Engineer: The target is a colicin D C-terminal domain-containing protein from Nostocales, possibly just one domain of it: MTIKYSNKQLLKKFKHAADFGLTGDFNPQRIPEWKNALEAHRISSETLEIMGTFRGRQVIHYFDPKTKLNAIYSEDKDFITAWKLSTQQIQQLETTGNLGGG

The starting binder is a nanobody: QVQLVESGGGLVQAGGSLRLSCAASGNIFDGKLVGWYRQTPGSQRELVATILLDDYDDAGNTNYVDSVKGRFTISGDNAKNTVYLQMSSLKPEDTAVYYCNLFDANDILGKLYDYWGQGTQVTVSS

Co-folded model of the target and the binder:
């Protein structure tokens, strides 16, 4: 199954792009840059693949402990969201595999 | 084709507020991104804020350029096919003609809708 980034979902989640180093003003033309940053994170050798849940749904977390960045994909490999985790969120993810209440 | 008409501009003192309206003749959701833009003489139109209005997900996913964050709020009223830009704490540098337009979220590298309206003039005096 191939990783899928819908432009609609990338637009909805662009508010988190600064966490991934996309500083400066929002512009819809920056969506390919956002997609590329997410994919670079997902395939990085520093990124751990963690099977778990997000808000009660089965997902795959791609978590980098050094940067604290996490990207979440559905079991069907659709991009859901991504952001820099808080210390409490990291502890929850590493111990349970679950975020957003399971 | 959806037609968009801007209104609500005017003359206001620095620190004041205005609410701009962008009235649509048709469906402005279902994968469309509505944006407010502004232009001063001799410059290109620049993006100010966007809203993605979607009946099936979180209503009102918004983005702002840094220069207006915390001062401008974009919102939508789906029943009226209208998008608003609430502007507060206005500064002289916000003086511009303001336009709304569509960007097709399904073709993000595509083009804005080919037609721009008259826009609405906002003038902020010091």
């Amino acid at each position: 199954m191939t990783i899928k980034y819908s432009n609609k979902q990338l637009l909805k989640k662009f508010k988190h792009a600064a966490d991934f180093g996309l500083t400066g003003d929002f512009n819809p033309q920056r969506i390919p840059e956002w997609k590329n940053a997410l994919e670079a994170h997902r395939i990085s050798s520093e990124t751990l693949e963690i099977m778990g849940t997000f808000r009660g749904r089965q997902v795959i977390h791609y978590f980098d402990p050094k940067t604290k960045l996490n990207a979440i994909y559905s079991e069907d490999k659709d991009f859901i969201t991504a952001w820099k985790l808080s210390t409490q969120q990291i502890q929850q993810l590493e111990t349970t595999g679950n975020l957003g209440g399971g | 084709q959806v037609q968009l008409v801007e209104s609500g501009g005017g003359l206001v003192q620095a620190g004041g507020s205005l609410r701009l309206s962008c009235a649509a003749s048709g469906n402005i959701f279902d994968g469309k991104l509505v944006g407010w833009y502004r232009q001063t003489p001799g410059s290109q139109r620049e993006l100010v804020a966007t809203i993605l209005l979607d009946d099936y997900d979180d209503a009102g996913n918004t983005n702002y350029v840094d220069s207006v964050k915390g001062r401008f709020t974009i919102s939508g009223d789906n029943a009226k096919n209208t998008v608003y830009l609430q502007m507060s704490s206005l500064k002289p540098e916000d003086t511009a003609v303001y336009y709304c337009n569509l960007f097709d979220a399904n073709d993000i590298l595509g083009k804005l809708y080919d037609y721009w309206g008259q826009g609405t003039q906002v003038t902020v005096s010091s």

How does it sit on the target?

Analyst: The prediction cannot place it with confidence. Every structure and outcome here is computed, with each mutation's effect inferred from a modelled interface, never measured. Residues are numbered sequentially along each chain, not by an antibody scheme.

Engineer: The first candidate has asparagine in place of the binder's Leu52, in CDR2, and proline in place of Leu109, in CDR3. Neither leucine has a known partner. Would you expect this to destabilise the complex?

Analyst: Yes, it is likely destabilised, and the mutations are dropped. The binder still has no reliable position, so contacts cannot explain the result.

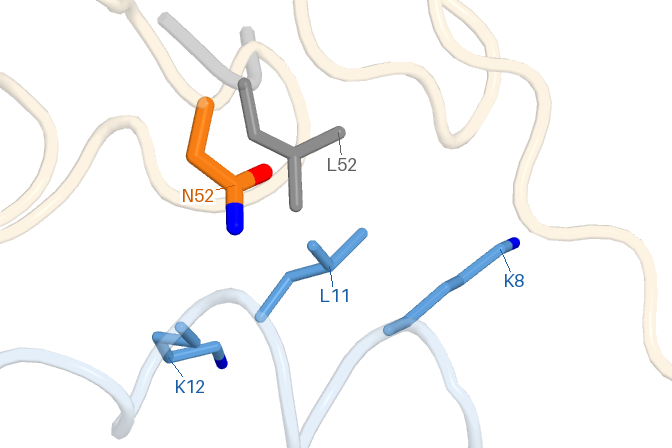
Asparagine in place of Leu52 near target Lys8, Leu11 and Lys12, with the old side chain gray, the new one orange and target residues blue. Only one of the repeated predictions is pictured each time, with dashes for its possible hydrogen bonds; a bond that most other predictions lack is treated as absent in the text.

Engineer: What is the expected effect of valine in place of Phe103, a CDR3 residue whose contacts are also unknown?

Analyst: It is expected to diminish binding. The placement stays uncertain and offers no explanation, so the starting sequence remains the working design.

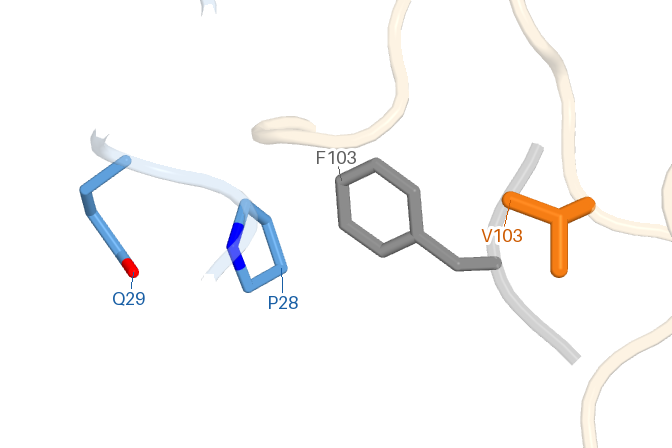
Valine in place of Phe103, with target Pro28 and Gln29.

Engineer: Take that valine together with asparagine in place of Asp114, also in CDR3 with no known partner. Does the pair compromise binding?

Analyst: No, it is a predicted improvement and becomes the working design. The binder now settles on the target, though neither residue holds a steady contact. Since valine alone does worse, Asn114 makes the difference, at least alongside Val103. Removing the negative charge may alter how the loop lies.

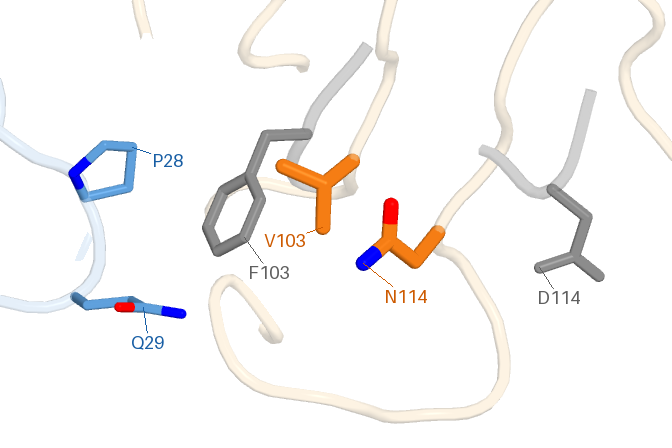
Valine in place of Phe103 and asparagine in place of Asp114, with target Pro28 and Gln29.

Engineer: Binder Leu52 now rests against target Lys8 and Leu11, and Ala105 in CDR3 makes a backbone hydrogen bond with target Asn7. I claim that tryptophan in place of Leu52, plus isoleucine in place of Ala105, makes a better binder. Do you agree?

Analyst: I disagree. Predicted binding is far worse, so both are dropped. The binder loses its defined position. Either larger side chain could crowd the target helix.

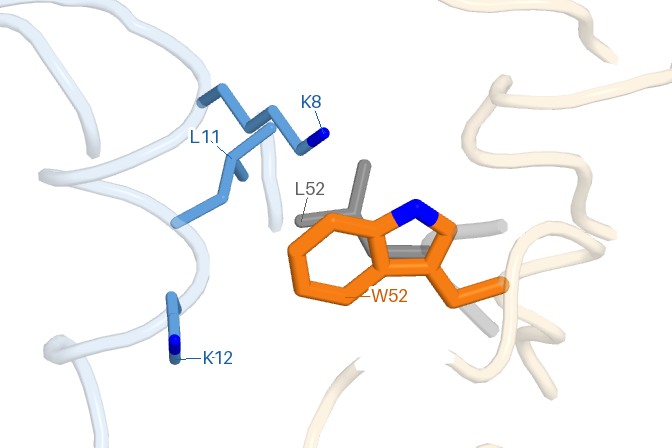
Tryptophan in place of Leu52, with target Lys8, Leu11 and Lys12.

Engineer: Identify the impact of asparagine in place of Ala105, that partner of target Asn7, with phenylalanine in place of Asp107, which has no lasting contact.

Analyst: Predicted binding strength falls sharply, and the working design stands. No dependable pose remains. Both candidates that enlarge Ala105 fare badly, which suggests limited room, but each carries another mutation.

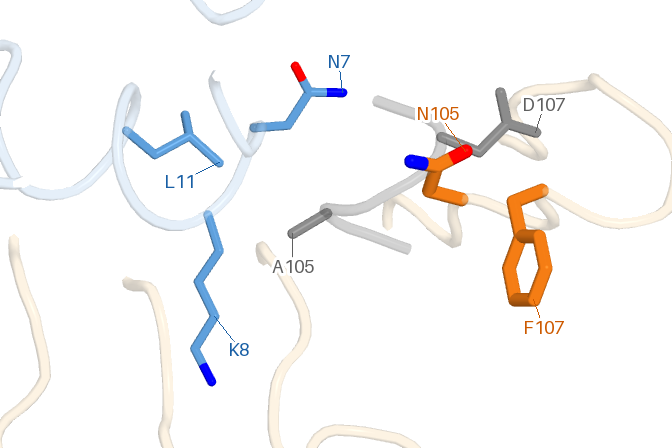
Asparagine in place of Ala105 and phenylalanine in place of Asp107, laid onto the earlier pose, with target Asn7, Lys8 and Leu11.

Engineer: Leu33, in CDR1, lies against target Leu11 and Pro28. Would glycine in its place destabilise the complex?

Analyst: Yes, probably severely, so the leucine stays. The binder can no longer be placed reliably. Glycine leaves nothing to cover those two nonpolar residues and may also loosen the backbone.

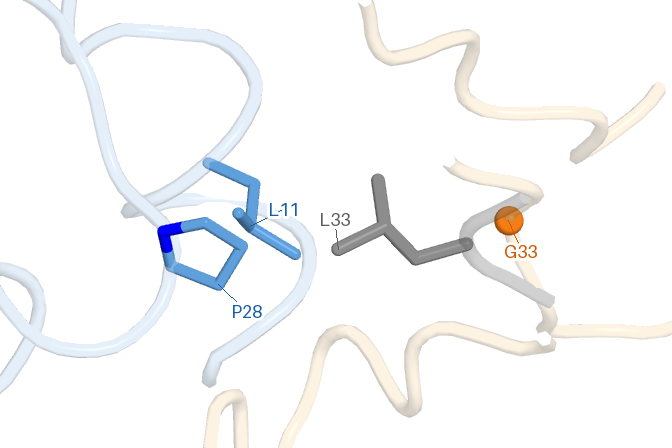
Glycine in place of Leu33, laid onto the earlier pose, with target Leu11 and Pro28.

Engineer: Ile108, in CDR3, touches target Leu11, Pro28 and Ile31. Briefly, what should leucine in its place do?

Analyst: It is expected to enhance binding, and it joins the working design. Leu108 keeps Leu11 and Ile31 and trades Pro28 for Asn7. Elsewhere, binder Asp54 and Asn61 lose their packing against target Lys8 and Lys12, respectively. Leucine is just as greasy but branches farther from the backbone, which may fit this patch better.

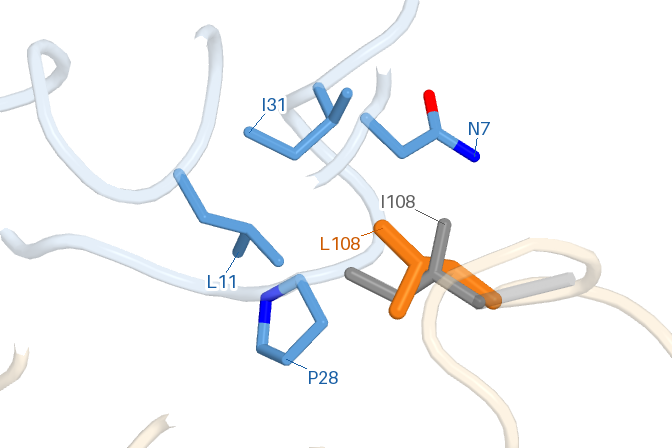
Leucine in place of Ile108, with target Asn7, Leu11, Pro28 and Ile31.

Engineer: Binder Leu52 currently meets target Lys8, Leu11 and Lys12, while Leu109 leans on target Gln29. Does glutamine in place of Leu52, with asparagine in place of Leu109, compromise binding?

Analyst: Yes, heavily in the prediction, and neither is kept. The pose becomes uncertain. Polar amides probably replace the leucines' packing poorly, though their effects cannot be separated.

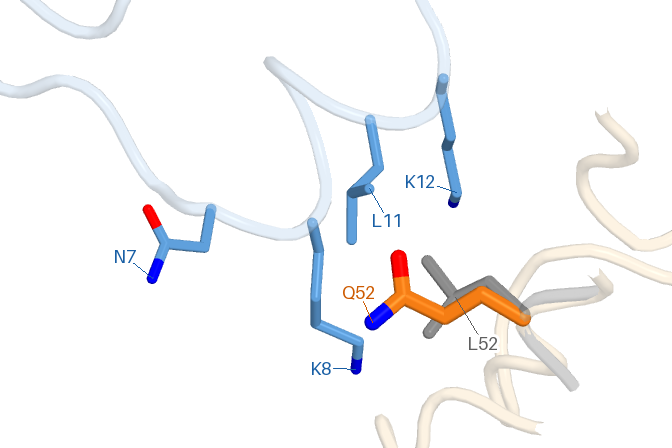
Glutamine in place of Leu52, laid onto the earlier pose, with target Asn7, Lys8, Leu11 and Lys12.

Engineer: Phe29, in CDR1, has no consistent contact with the target. Suppose I claim that serine in its place binds better.

Analyst: I agree, it is predicted to bind better, and the working design takes it on. Ser29 makes no steady contact either, so the interface does not explain the gain. An effect on the shape of CDR1 is possible.

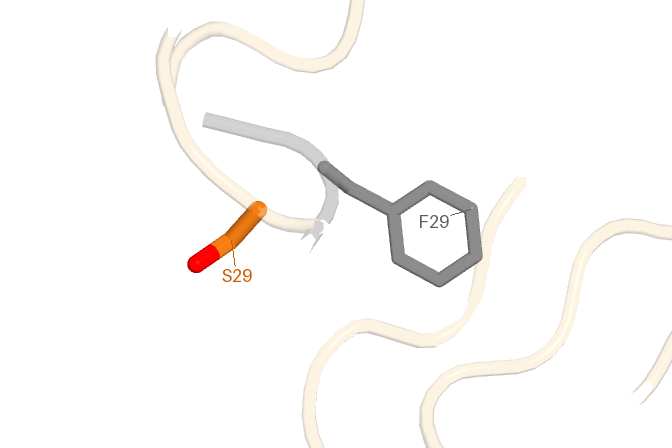
Serine in place of Phe29, with no target residue close enough to draw.

Engineer: Gly31, in the same loop, only grazes target Lys8. How does isoleucine in its place affect binding strength?

Analyst: Predicted strength drops steeply, so glycine stays. The binder has no clear placement afterwards. A branched side chain may not fit here, or the loop may need backbone angles that glycine adopts more easily.

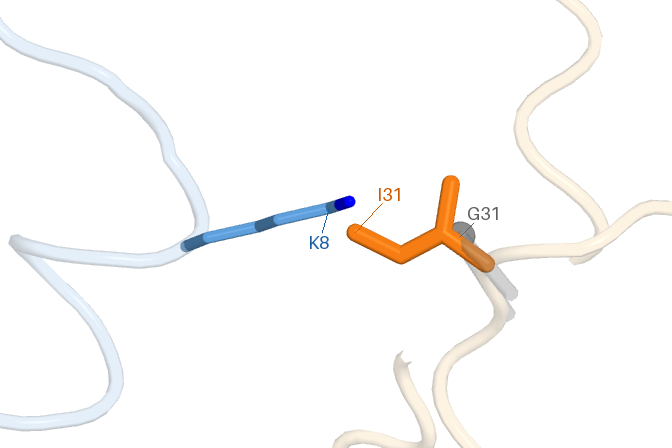
Isoleucine in place of Gly31, laid onto the earlier pose, with target Lys8.

Engineer: Would arginine in place of Leu53, a CDR2 residue with no regular target partner, destabilise the complex?

Analyst: Yes, that is likely, and it is not kept. Arg53 finds no partner either. Binder Asp57 loses its salt bridge to target Lys12, and Leu108 comes away from target Leu11. Added positive charge may disturb an acidic loop that faces lysines.

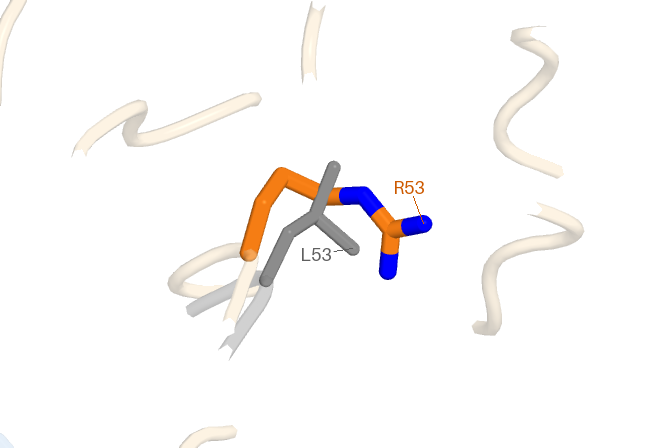
Arginine in place of Leu53, with no target residue close enough to draw.

Engineer: What do you expect from that arginine combined with glutamine in place of Asp55, which likewise has no steady partner?

Analyst: I expect weaker binding than the working design, which stays as it is. Neither new residue engages the target. The contact between binder Leu108 and target Leu11 survives, but the Asp57 salt bridge again disappears, consistent with this loop suffering as it becomes less negative.

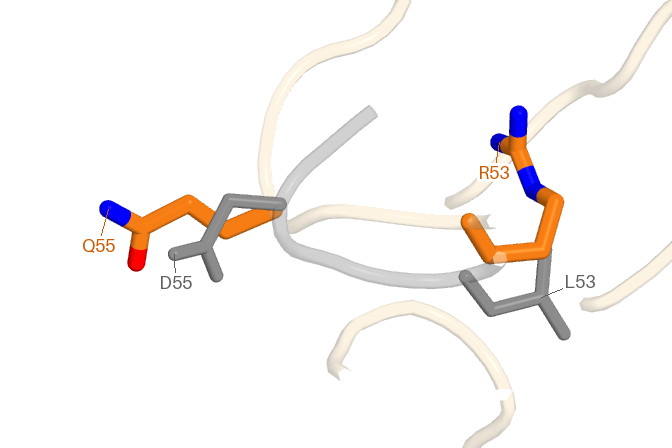
Arginine in place of Leu53 and glutamine in place of Asp55, with no target residue close enough to draw.

Engineer: Binder Leu52 sits on target Lys8 and Leu11, and Leu108 on target Asn7, Leu11 and Ile31. Does phenylalanine in place of both compromise binding?

Analyst: Yes, by a wide predicted margin, so both leucines stay. The binder shifts to a different pose, where Phe52 meets Leu11 and Lys12 and Phe108 has no firm contact. Flat rings may fit poorly around Leu11, though neither can be singled out.

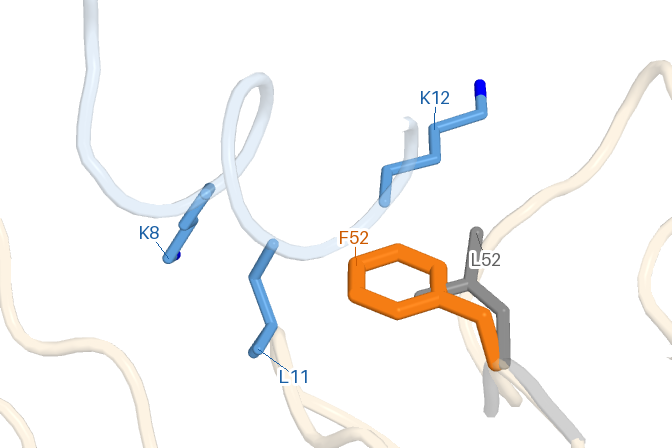
Phenylalanine in place of Leu52, with the old binder laid onto the new pose, and target Lys8, Leu11 and Lys12.

Engineer: Asn106, in CDR3, just brushes target Asn7. My claim is that histidine in its place gives a better binder. Do you agree?

Analyst: No, it is predicted to bind far worse and is dropped. His106 also only brushes Asn7. Binder Leu52 gains contact with target Lys12, but framework Asn63 loses its hydrogen bond to the backbone of target Leu11. The ring may nudge the binder out of register, although these changes hardly explain so large a loss.

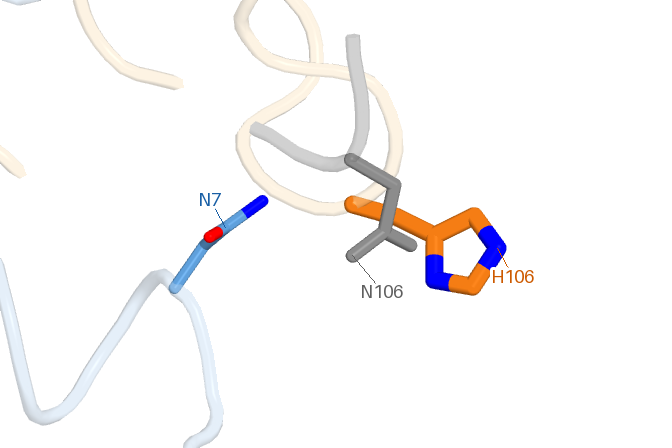
Histidine in place of Asn106, with target Asn7.

Engineer: Identify the impact of isoleucine in place of Gly31, at the edge of target Lys8, with alanine in place of Leu33, which now rests on target Pro28.

Analyst: Computed binding strength decreases greatly, and neither is carried forward. The pose is again unresolved. Isoleucine does comparable damage alone, so we learn only that alanine does not rescue it.

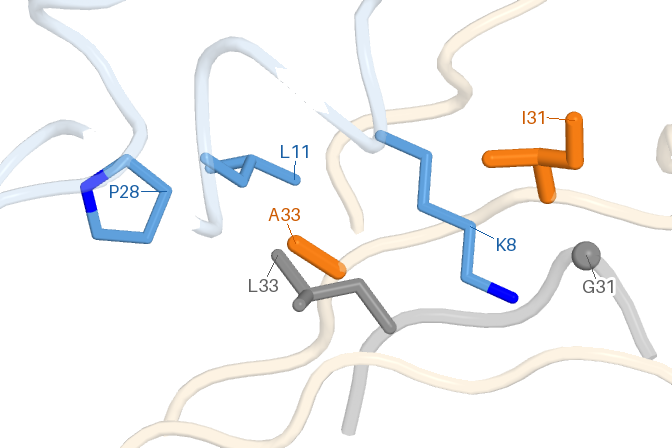
Alanine in place of Leu33 and isoleucine in place of Gly31, with target Lys8, Leu11 and Pro28.

Engineer: Would serine in place of Leu52 alone, at the contact with target Lys8 and Leu11, destabilise the complex?

Analyst: Yes, it likely does, so leucine is retained. The binder sits differently, with Ser52 just reaching target Lys12. Serine is probably too short and polar to cover Leu11 and the hydrocarbon stem of Lys8.

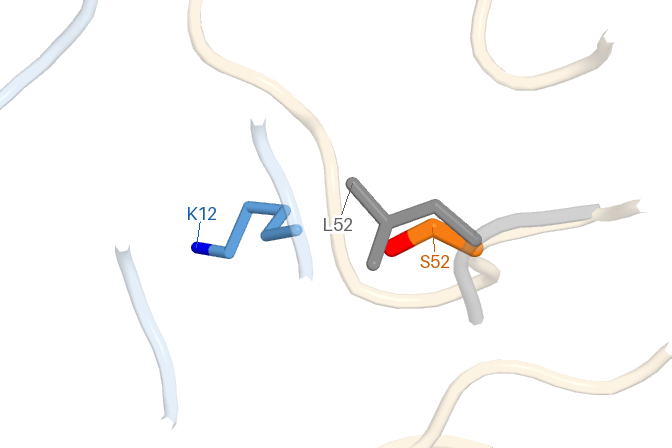
Serine in place of Leu52, with the old binder laid onto the new pose, and target Lys12.

Engineer: Asp57, in CDR2, forms the salt bridge with target Lys12. What is the expected effect of glycine in its place?

Analyst: It is expected to diminish binding, and aspartate stays. The bridge goes, and binder Leu52 and Leu108 both lose target Leu11. The charge pair may help hold the nonpolar contacts in position.

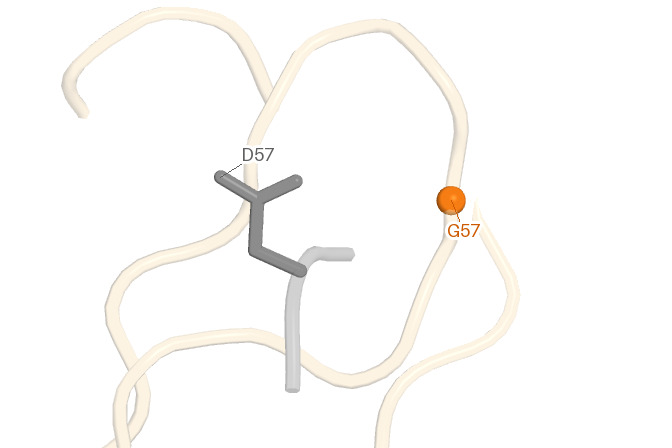
Glycine in place of Asp57, with the old binder laid onto the new pose and no target residue close enough to draw.

Engineer: Does tyrosine in place of Leu52, against target Lys8 and Leu11, compromise binding?

Analyst: Yes, in the prediction it does, and it is set aside. The pose changes, with Tyr52 against Leu11 and Lys12, as Phe52 is. Since smaller and larger replacements both do worse, this spot seems to suit leucine's size and shape.

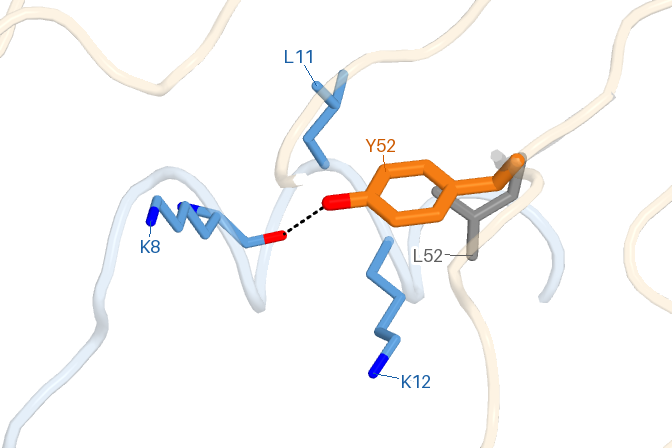
Tyrosine in place of Leu52, with the old binder laid onto the new pose, and target Lys8, Leu11 and Lys12.

Engineer: Which design is best overall?

Analyst: The one carrying Ser29, Val103, Leu108 and Asn114. Its predicted binding is far better than the start's, with moderate confidence in the interface. Its sequence is: QVQLVESGGGLVQAGGSLRLSCAASGNISDGKLVGWYRQTPGSQRELVATILLDDYDDAGNTNYVDSVKGRFTISGDNAKNTVYLQMSSLKPEDTAVYYCNLVDANDLLGKLYNYWGQGTQVTVSS

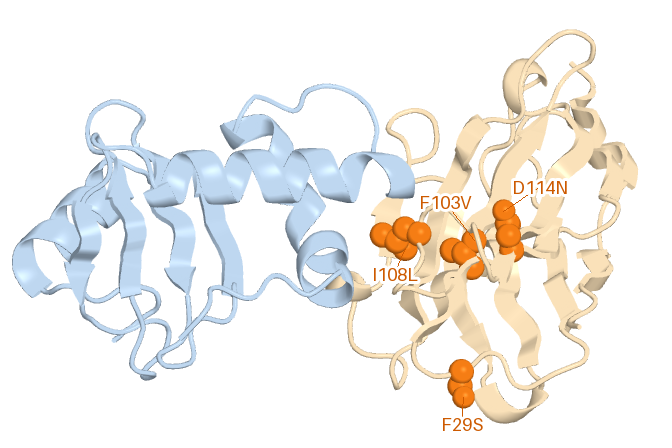
The final complex, with the target pale blue, the binder pale orange and side chains that differ from the start as orange spheres.

Engineer: So what does this target want from a binder?

Analyst: The predictions favor aliphatic side chains on its helical surfaces. Binder Leu52 and Leu108 share target Leu11, while Leu33 covers Pro28 and Leu109 meets Gln29. They also favor acidic partners for the lysines, with binder Asp54 pairing with Lys8 and Asp57 with Lys12, though only Asp57 is tested. Binder Ala105 adds a backbone hydrogen bond to Asn7.

The framework contacts are untested. Binder Leu47, Thr50 and Asn63 lie against target Phe26, and Asn63 bonds to the backbone of Leu11. Binder Val65 and Asp66 meet target Asp25, with Asp66 making a backbone hydrogen bond despite the like charges.

Away from direct contact, the predictions favor serine at binder position 29, and asparagine at 114 alongside valine at 103. They argue against aromatic or small polar residues at 52, isoleucine at 31, glycine at 33 or 57, arginine at 53, histidine at 106 and, less certainly, extra bulk at 105 or 108.